Mutating a nanobody against a beta-hydroxyacyl-ACP dehydratase

The target was a beta-hydroxyacyl-ACP dehydratase from Planctomycetota.

Target sequence: MPPKPLMDLDAMDTGRVVAGPEEVRRCNRQRYEMEQLDGILHLDTEEGIAVGFKDVGGDEFWVRGHIPGRPLLPGVLMCEAAAQLSSYLYGKMFGAEKFLGFGGMEDVKFRSAVVPGDRLVLVAKAEDIRPRRVVCRCQGFVDGRMVYEGTIIGMPM

Starting nanobody, numbered sequentially along its chain: EVQLVESGGGLVQAGGSLRLSCAASGFPVSLVKTTWYRQAPGKEREWVAAIRPDGSTMYADSVKGRFTISRDNSKNTVYLQMNSLKPEDTAVYYCNVLLFISDDTEEDYWGQGTQVTVSS

In silico complex, binder last:
Amino acid sequence: MPPKPLMDLDAMDTGRVVAGPEEVRRCNRQRYEMEQLDGILHLDTEEGIAVGFKDVGGDEFWVRGHIPGRPLLPGVLMCEAAAQLSSYLYGKMFGAEKFLGFGGMEDVKFRSAVVPGDRLVLVAKAEDIRPRRVVCRCQGFVDGRMVYEGTIIGMPM
Amino acid sequence: EVQLVESGGGLVQAGGSLRLSCAASGFPVSLVKTTWYRQAPGKEREWVAAIRPDGSTMYADSVKGRFTISRDNSKNTVYLQMNSLKPEDTAVYYCNVLLFISDDTEEDYWGQGTQVTVSS
């Protein structure tokens, strides 16, 4: 049984994008093929929660090679997308010039395949904030099914 | 029994249009993502477009602005409207769904395909 969702996504208007790729770039430094977030659906800096999404494309760099004839979003790219969402959340909470370095991951699980055409919806919740360590609990969903969970450990820089 | 049946293919001149249908049975198309793929002779199968349960859509760059995926829930059918067709669109077109049988089990279903031939 998957763990409880960090947020009730059914109660959200997931059709409304509150920040597009340009706003994500103002907080995050990844560019081009390393951009793993397409936008933000919800942001609550008081509770430390962000919801973002990735529209998994059939033309992405990994599709040909992971796995030939059977494209599957690499699990490590779900981790990267979660880290980019965590970094966006941190930047919105503490200023756009703050950078959250990727310091570690804990308790990562990949629960279902994610394939081209899926919208991966990610939730990040900041749960521990210290001067040199930020902990964000993350979950990923496709069509209401949890496909990813993990904890992102960030190092403010 | 889960089945997908594609239809609507044929021969068309470059610049023309076709509408493909994917008639589904055994599950409601409104509850799953439906995907169109295509495969030309001697080439790997290529992702074309998808429609998600919430009605949102996604397209390969090569077909954006020319193809439109849509769904008619009352007919349990997904469509691919193909406009401004080019010879490079020539392929067998397949529809595909991924169904979740249980929390840990998923099954991949394909139709038999419909041929689209675009002459120059």

All structures and binding outcomes here were predicted by computation rather than measured.

The first variant changed the nanobody's T to N at position 34, in CDR1, and F to Y at position 100, in CDR3. T34 had no steady contact with the target, while F100 lay against target R145. The pair was expected to enhance affinity, and it became the running best. N34 made no steady contact either, and Y100 still rested on R145, so the contacts did not explain the gain.

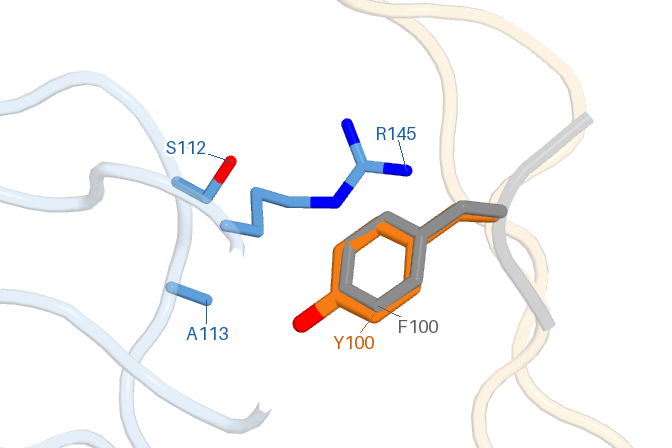
F to Y at position 100 near target S112, A113 and R145, with the old side chain gray, the new one orange and target residues blue. In every panel, a dashed line is a polar contact in that particular model; the text goes by what most predictions agree on, which may be fewer bonds.

The next variant changed R to S at position 52, in CDR2, and Y to H at position 100. R52 had formed a salt bridge with target D55, hydrogen-bonded to the backbone of G117 and lain against the like-charged R119; Y100 had touched target R145. Affinity was expected to stay about the same, and the running best stood. S52 only grazed G117, but H100 hydrogen-bonded to R145, and the framework gained contacts with target P68, R70 and P71. These may have offset the losses, which extended to nanobody K33, W47 and P53.

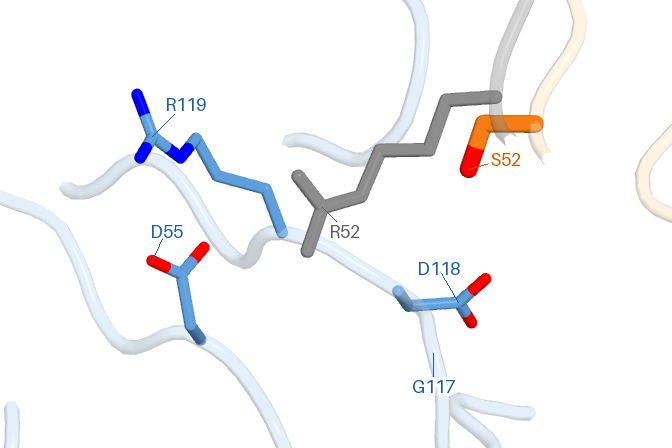
R to S at position 52, with target D55, G117, D118 and R119.

Another variant combined K to H at position 33, in CDR1, with S to Q at position 102, in CDR3. K33 had made a salt bridge with target D118, packed against G117 and D118, and hydrogen-bonded to the backbone of P116. S102 had merely brushed target R145. This was expected to be a much weaker binder, and no reliable complex emerged. Histidine, shorter and mostly uncharged, probably could not replace lysine, although Q102 may have contributed.

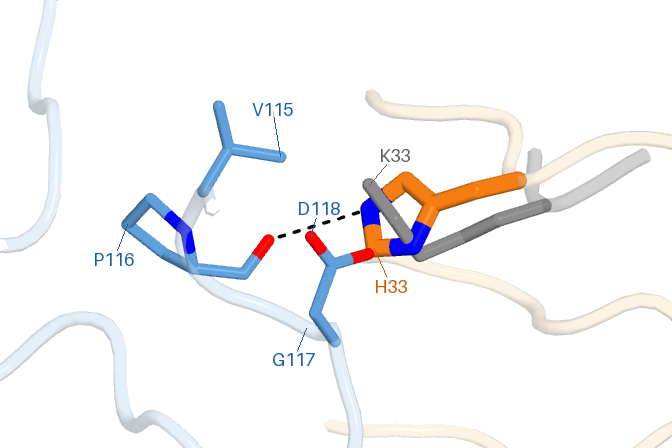
K to H at position 33, with target V115, P116, G117 and D118.

M to F at position 58, in CDR2, came with E to P at position 106, in CDR3. M58 had nestled against target D55, V56 and G117, and E106 had lightly touched target S112 and A113. The mutations were expected to reduce affinity sharply, with no dependable placement of the nanobody. A rigid ring may have fitted poorly where flexible methionine sat, or proline may have distorted CDR3.

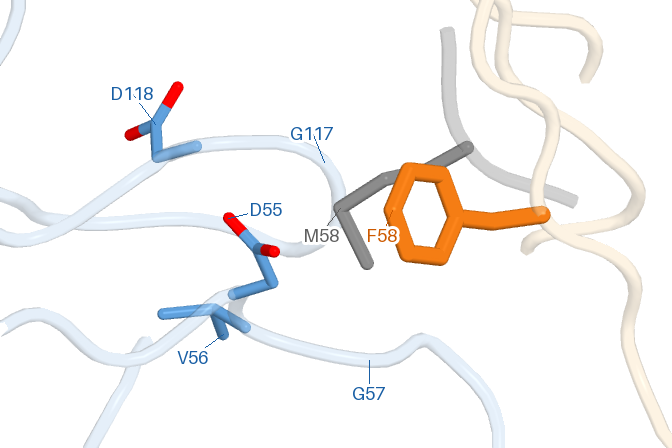
M to F at position 58, with target D55, V56, G57, G117 and D118.

Two CDR3 mutations followed, D to E at position 103 and E to Q at position 106. D103 had skimmed target S112 and R145, and E106 had skimmed S112 and A113. The variant was expected to be a stronger binder and became the running best, carrying N34, Y100, E103 and Q106. E103 touched target P2 and R145 only lightly, but Q106 packed against S112 and A113 and hydrogen-bonded to the A113 backbone. A neutral amide, able to donate a hydrogen bond, plausibly suited this uncharged patch, though neither mutation was tested alone.

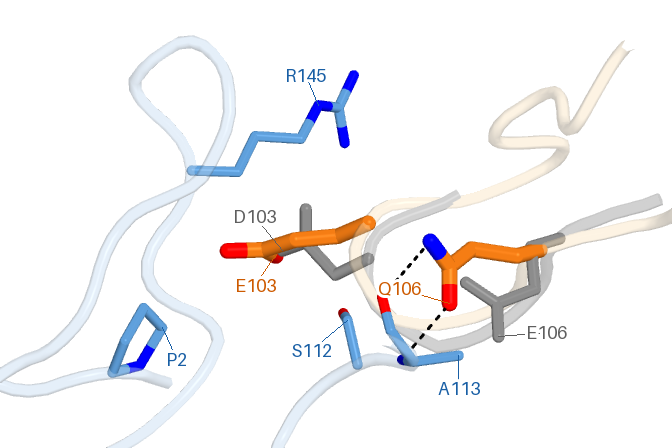
E to Q at position 106 and D to E at position 103, with target P2, S112, A113 and R145.

The next variant changed K to P at position 33 and M to L at position 58. K33 had engaged target P116, G117 and D118, while M58 now lay against target D55 and G117. Together the mutations were expected to reduce affinity. P33 lost the salt bridge and hydrogen bond, and L58 made only glancing contacts. New framework hydrogen bonds to target G69 and R70 apparently could not compensate.

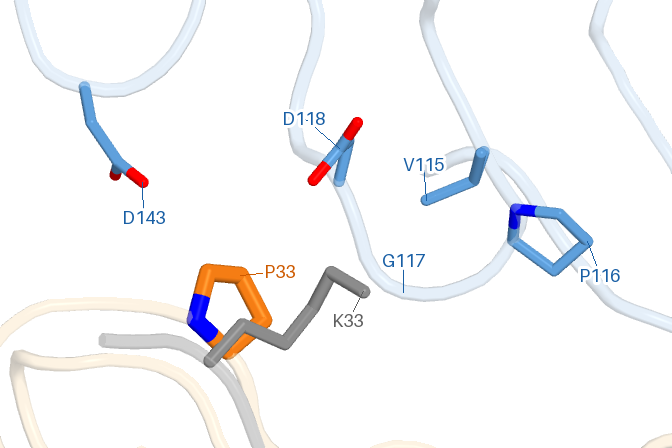
K to P at position 33, with target V115, P116, G117, D118 and D143.

Y to R at position 100 was paired with S to T at position 102. In the running best, Y100 rested on target S112 and R145, and S102 grazed R145. A weaker binder was expected. R100 gained a hydrogen bond to S112 but brought its positive charge close to R145, while T102 had no lasting contact. Repulsion between the arginines was a plausible cause.

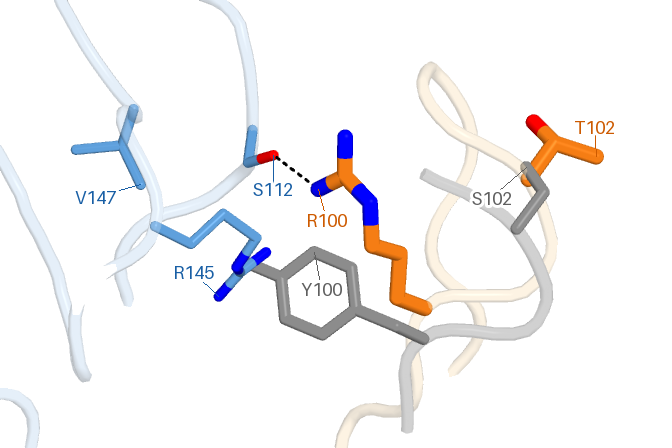
Y to R at position 100 and S to T at position 102, with target S112, R145 and V147.

Next came K to M at position 33 and Y to P at position 100, replacing the partner of target D118 and the ring on target S112 and R145. Affinity was expected to fall steeply, and the complex could not be modelled with confidence. Methionine has roughly lysine's reach without its charged tip, so loss of the salt bridge was a likely factor. The proline's effect could not be separated out.

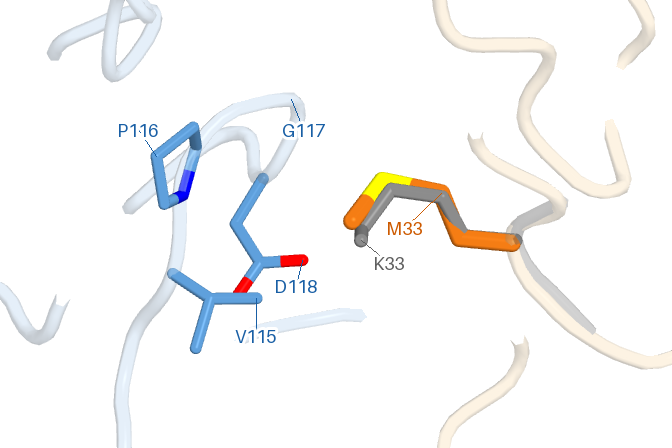
K to M at position 33, laid onto the earlier design's pose, with target V115, P116, G117 and D118.

The same positions were then changed differently, K to D at position 33 and Y to F at position 100. K33 had bonded to target P116 and D118, and Y100 had covered target S112 and R145. This variant was expected to be a far weaker binder, with no trustworthy binding arrangement. Phenylalanine removed only a hydroxyl, whereas aspartate would have set a negative charge near D118, making it the likelier cause.

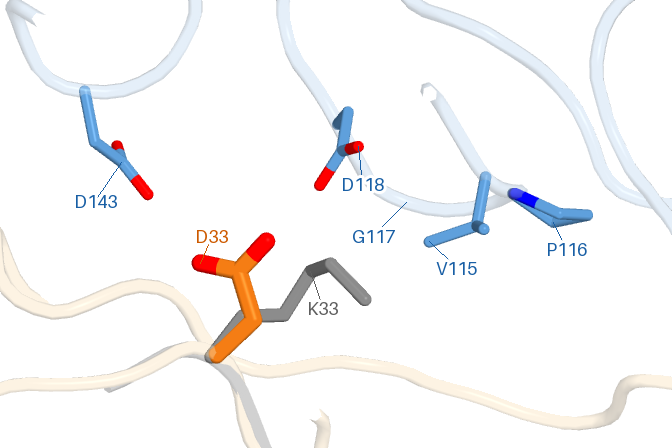
K to D at position 33, laid onto the earlier design's pose, with target V115, P116, G117, D118 and D143.

P to A at position 53, in CDR2, accompanied D to G at position 108, in CDR3. P53 had leaned on target D143, and D108 had formed a salt bridge with target R70. Little change in affinity was expected, so the running best remained. Neither new residue held a contact, and nanobody Q106 lost its hydrogen bond to target A113. The contacts did not explain why these losses were tolerated.

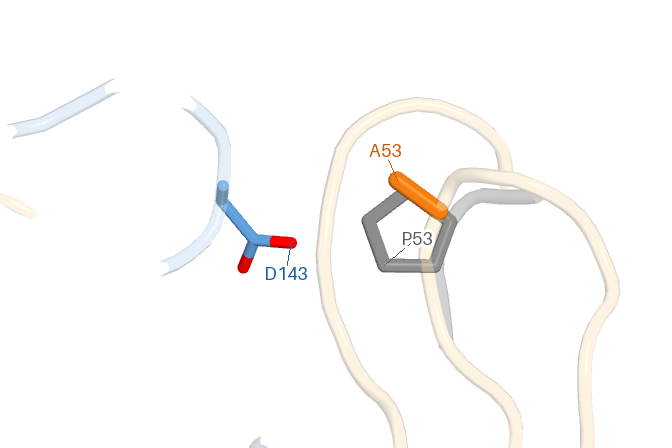
P to A at position 53, with target D143.

A further variant changed D to E at position 104, in CDR3, and Q to T at position 106. D104 had brushed target R111, while Q106 had packed against target S112 and A113 and bonded to the latter's backbone. The pair was expected to reduce affinity. E104 only grazed target R145, and T106 lost steady contact altogether. Threonine was probably too short to reach glutamine's partners.

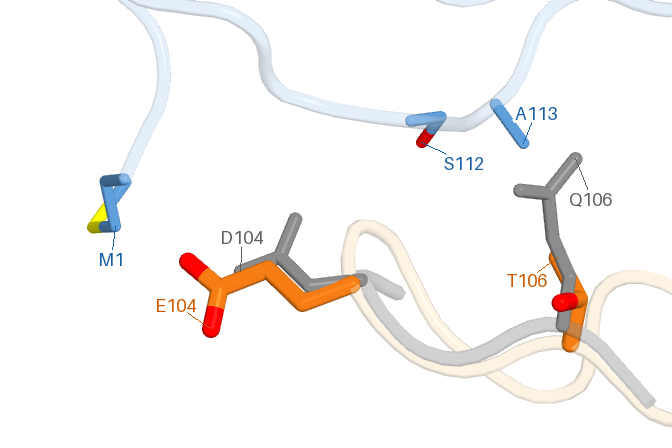
Q to T at position 106 and D to E at position 104, with target M1, S112 and A113.

P to A at position 28, in CDR1, was combined with Y to F at position 100. P28 had no regular target contact, and Y100 lay on target S112 and R145. The variant was expected to bind about as well as the running best, which was kept. A28 also stayed clear, and F100 retained both contacts. The tyrosine hydroxyl thus seemed dispensable, further implicating D33 in the earlier variant that shared F100.

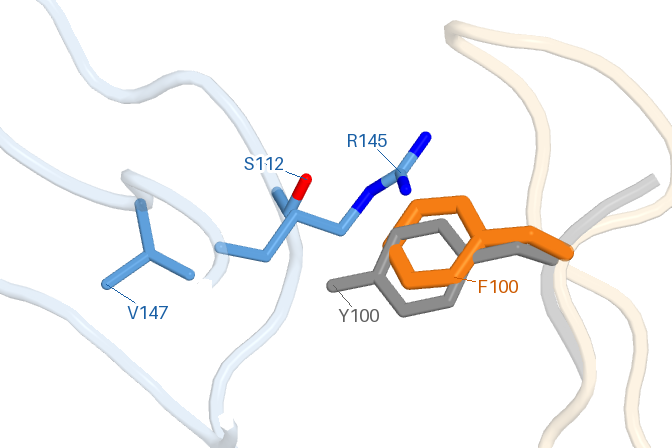
Y to F at position 100, with target S112, R145 and V147.

R to I at position 52 came with S to D at position 102. R52 had contacted target D55, G117 and R119, and S102 had lightly touched target R145. These mutations were expected to reduce affinity greatly. I52 kept only packing against G117, D102 still just brushed R145, and nanobody M58 lost contact with D55. New contacts with target P116 and R70 seemingly did not make up for this. Because serine had been tolerated at position 52, the missing salt bridge was probably not the whole reason; isoleucine's branched, nonpolar side chain or the new aspartate may have mattered.

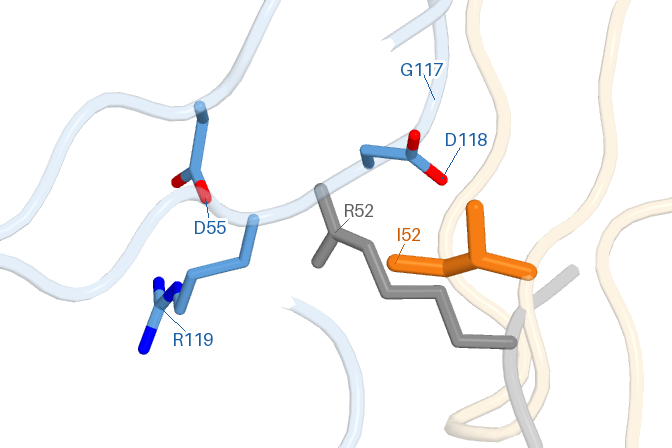
R to I at position 52, with target D55, G117, D118 and R119.

Another variant changed Y to H at position 100 and Q to M at position 106. Y100 had packed on target S112 and R145, and Q106 had gripped S112 and A113. It was expected to be a weaker binder. H100 again hydrogen-bonded to R145 but left S112, while M106 only skimmed target R70, S112 and A113. Losing glutamine's amide offered one likely explanation.

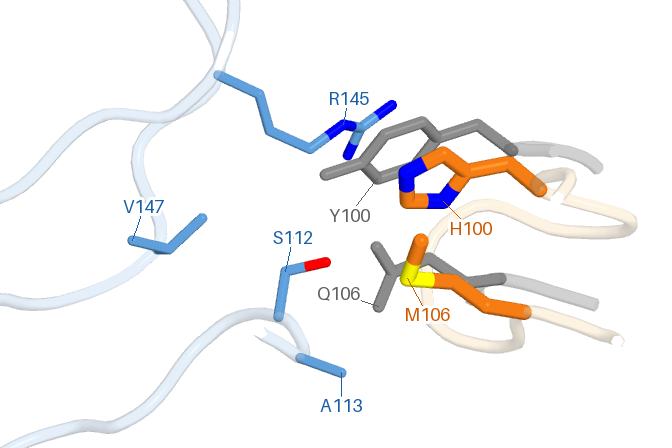
Y to H at position 100 and Q to M at position 106, with target S112, A113, R145 and V147.

R to Y at position 52 and D to W at position 108 replaced the salt-bridge partners of target D55 and R70, respectively. A large drop in affinity was expected, and the prediction settled on no convincing complex. Each position had tolerated a small residue in an earlier variant, so the bulky rings, or losing both bridges at once, may have been responsible.

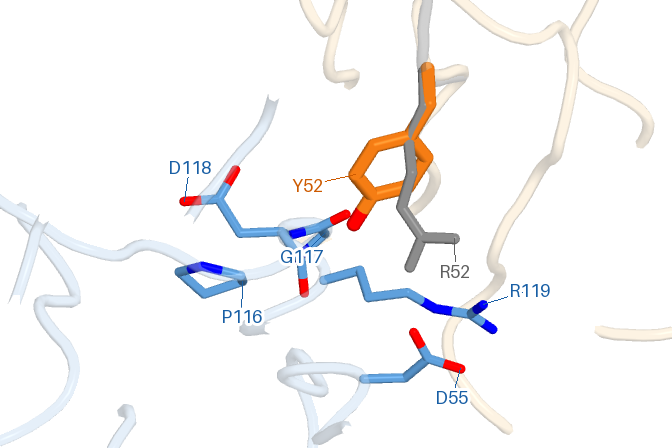
R to Y at position 52, laid onto the earlier design's pose, with target D55, P116, G117, D118 and R119.

Y to P at position 100 was then paired with S to G at position 102. Y100 had rested on target S112 and R145, and S102 had grazed R145. The variant was expected to be a much stronger binder and became the running best. P100 packed against R145, and G102 hydrogen-bonded to it through its own backbone. Nanobody Y37 and N96 gained hydrogen bonds to target R70, and nanobody R45 to the backbone of target G69. Rigid proline and flexible glycine may together have shaped CDR3 into a closer fit. Proline's earlier appearance had been alongside M33, which now looked the likelier source of that loss.

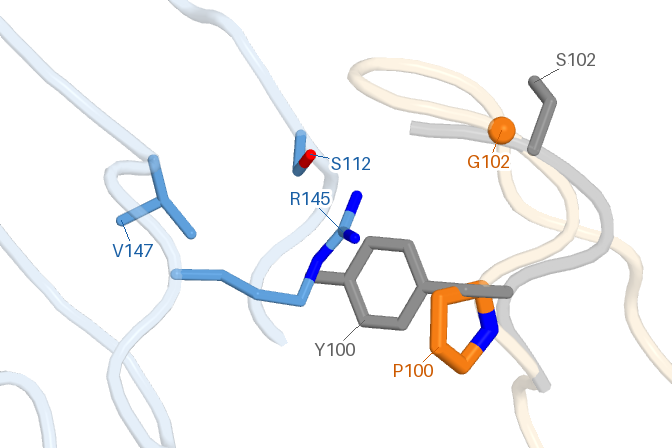
Y to P at position 100 and S to G at position 102, with target S112, R145 and V147.

This was the best design overall, with a confidently modelled interface and much higher expected affinity than the start. It carried N34, P100, G102, E103 and Q106.

Final nanobody: EVQLVESGGGLVQAGGSLRLSCAASGFPVSLVKNTWYRQAPGKEREWVAAIRPDGSTMYADSVKGRFTISRDNSKNTVYLQMNSLKPEDTAVYYCNVLLPIGEDTQEDYWGQGTQVTVSS

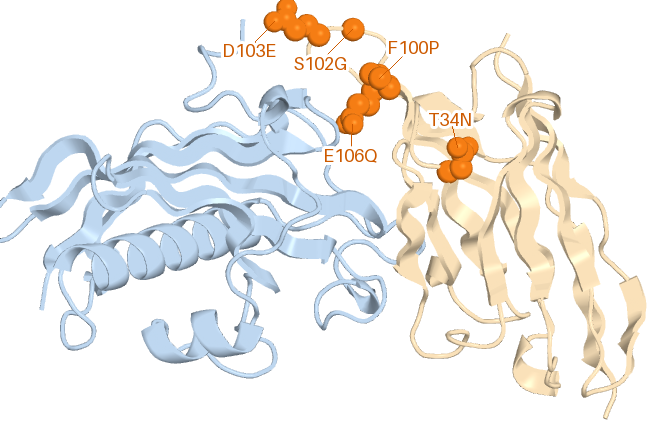
The whole final complex, with the target pale blue, the nanobody pale orange and side chains differing from the start as orange spheres.

The predictions favored lysine at nanobody position 33, facing target D118. Every variant that replaced it was expected to bind more weakly, although each carried a second mutation. Nearby they favored R52 reaching target D55 and flexible M58 against target D55 and G117, with framework W47 packed on target G58, P116 and G117. Serine was tolerated at position 52 in one pairing, whereas variants with isoleucine or tyrosine there, or leucine or phenylalanine at 58, fared poorly.

In CDR3, the predictions favored P100 with G102, offering target R145 packing and backbone hydrogen bonds from G102 and E103, and they disfavored the variant that put arginine beside it. They preferred glutamine at 106, a long, neutral hydrogen-bond donor for target S112 and A113, over threonine or methionine. Nanobody Y37, N96, D108 and W110 surrounded target R70, and nanobody D104 paired with target R111. P53 and D108 seemed less essential, although a bulky ring at 108 appeared best avoided.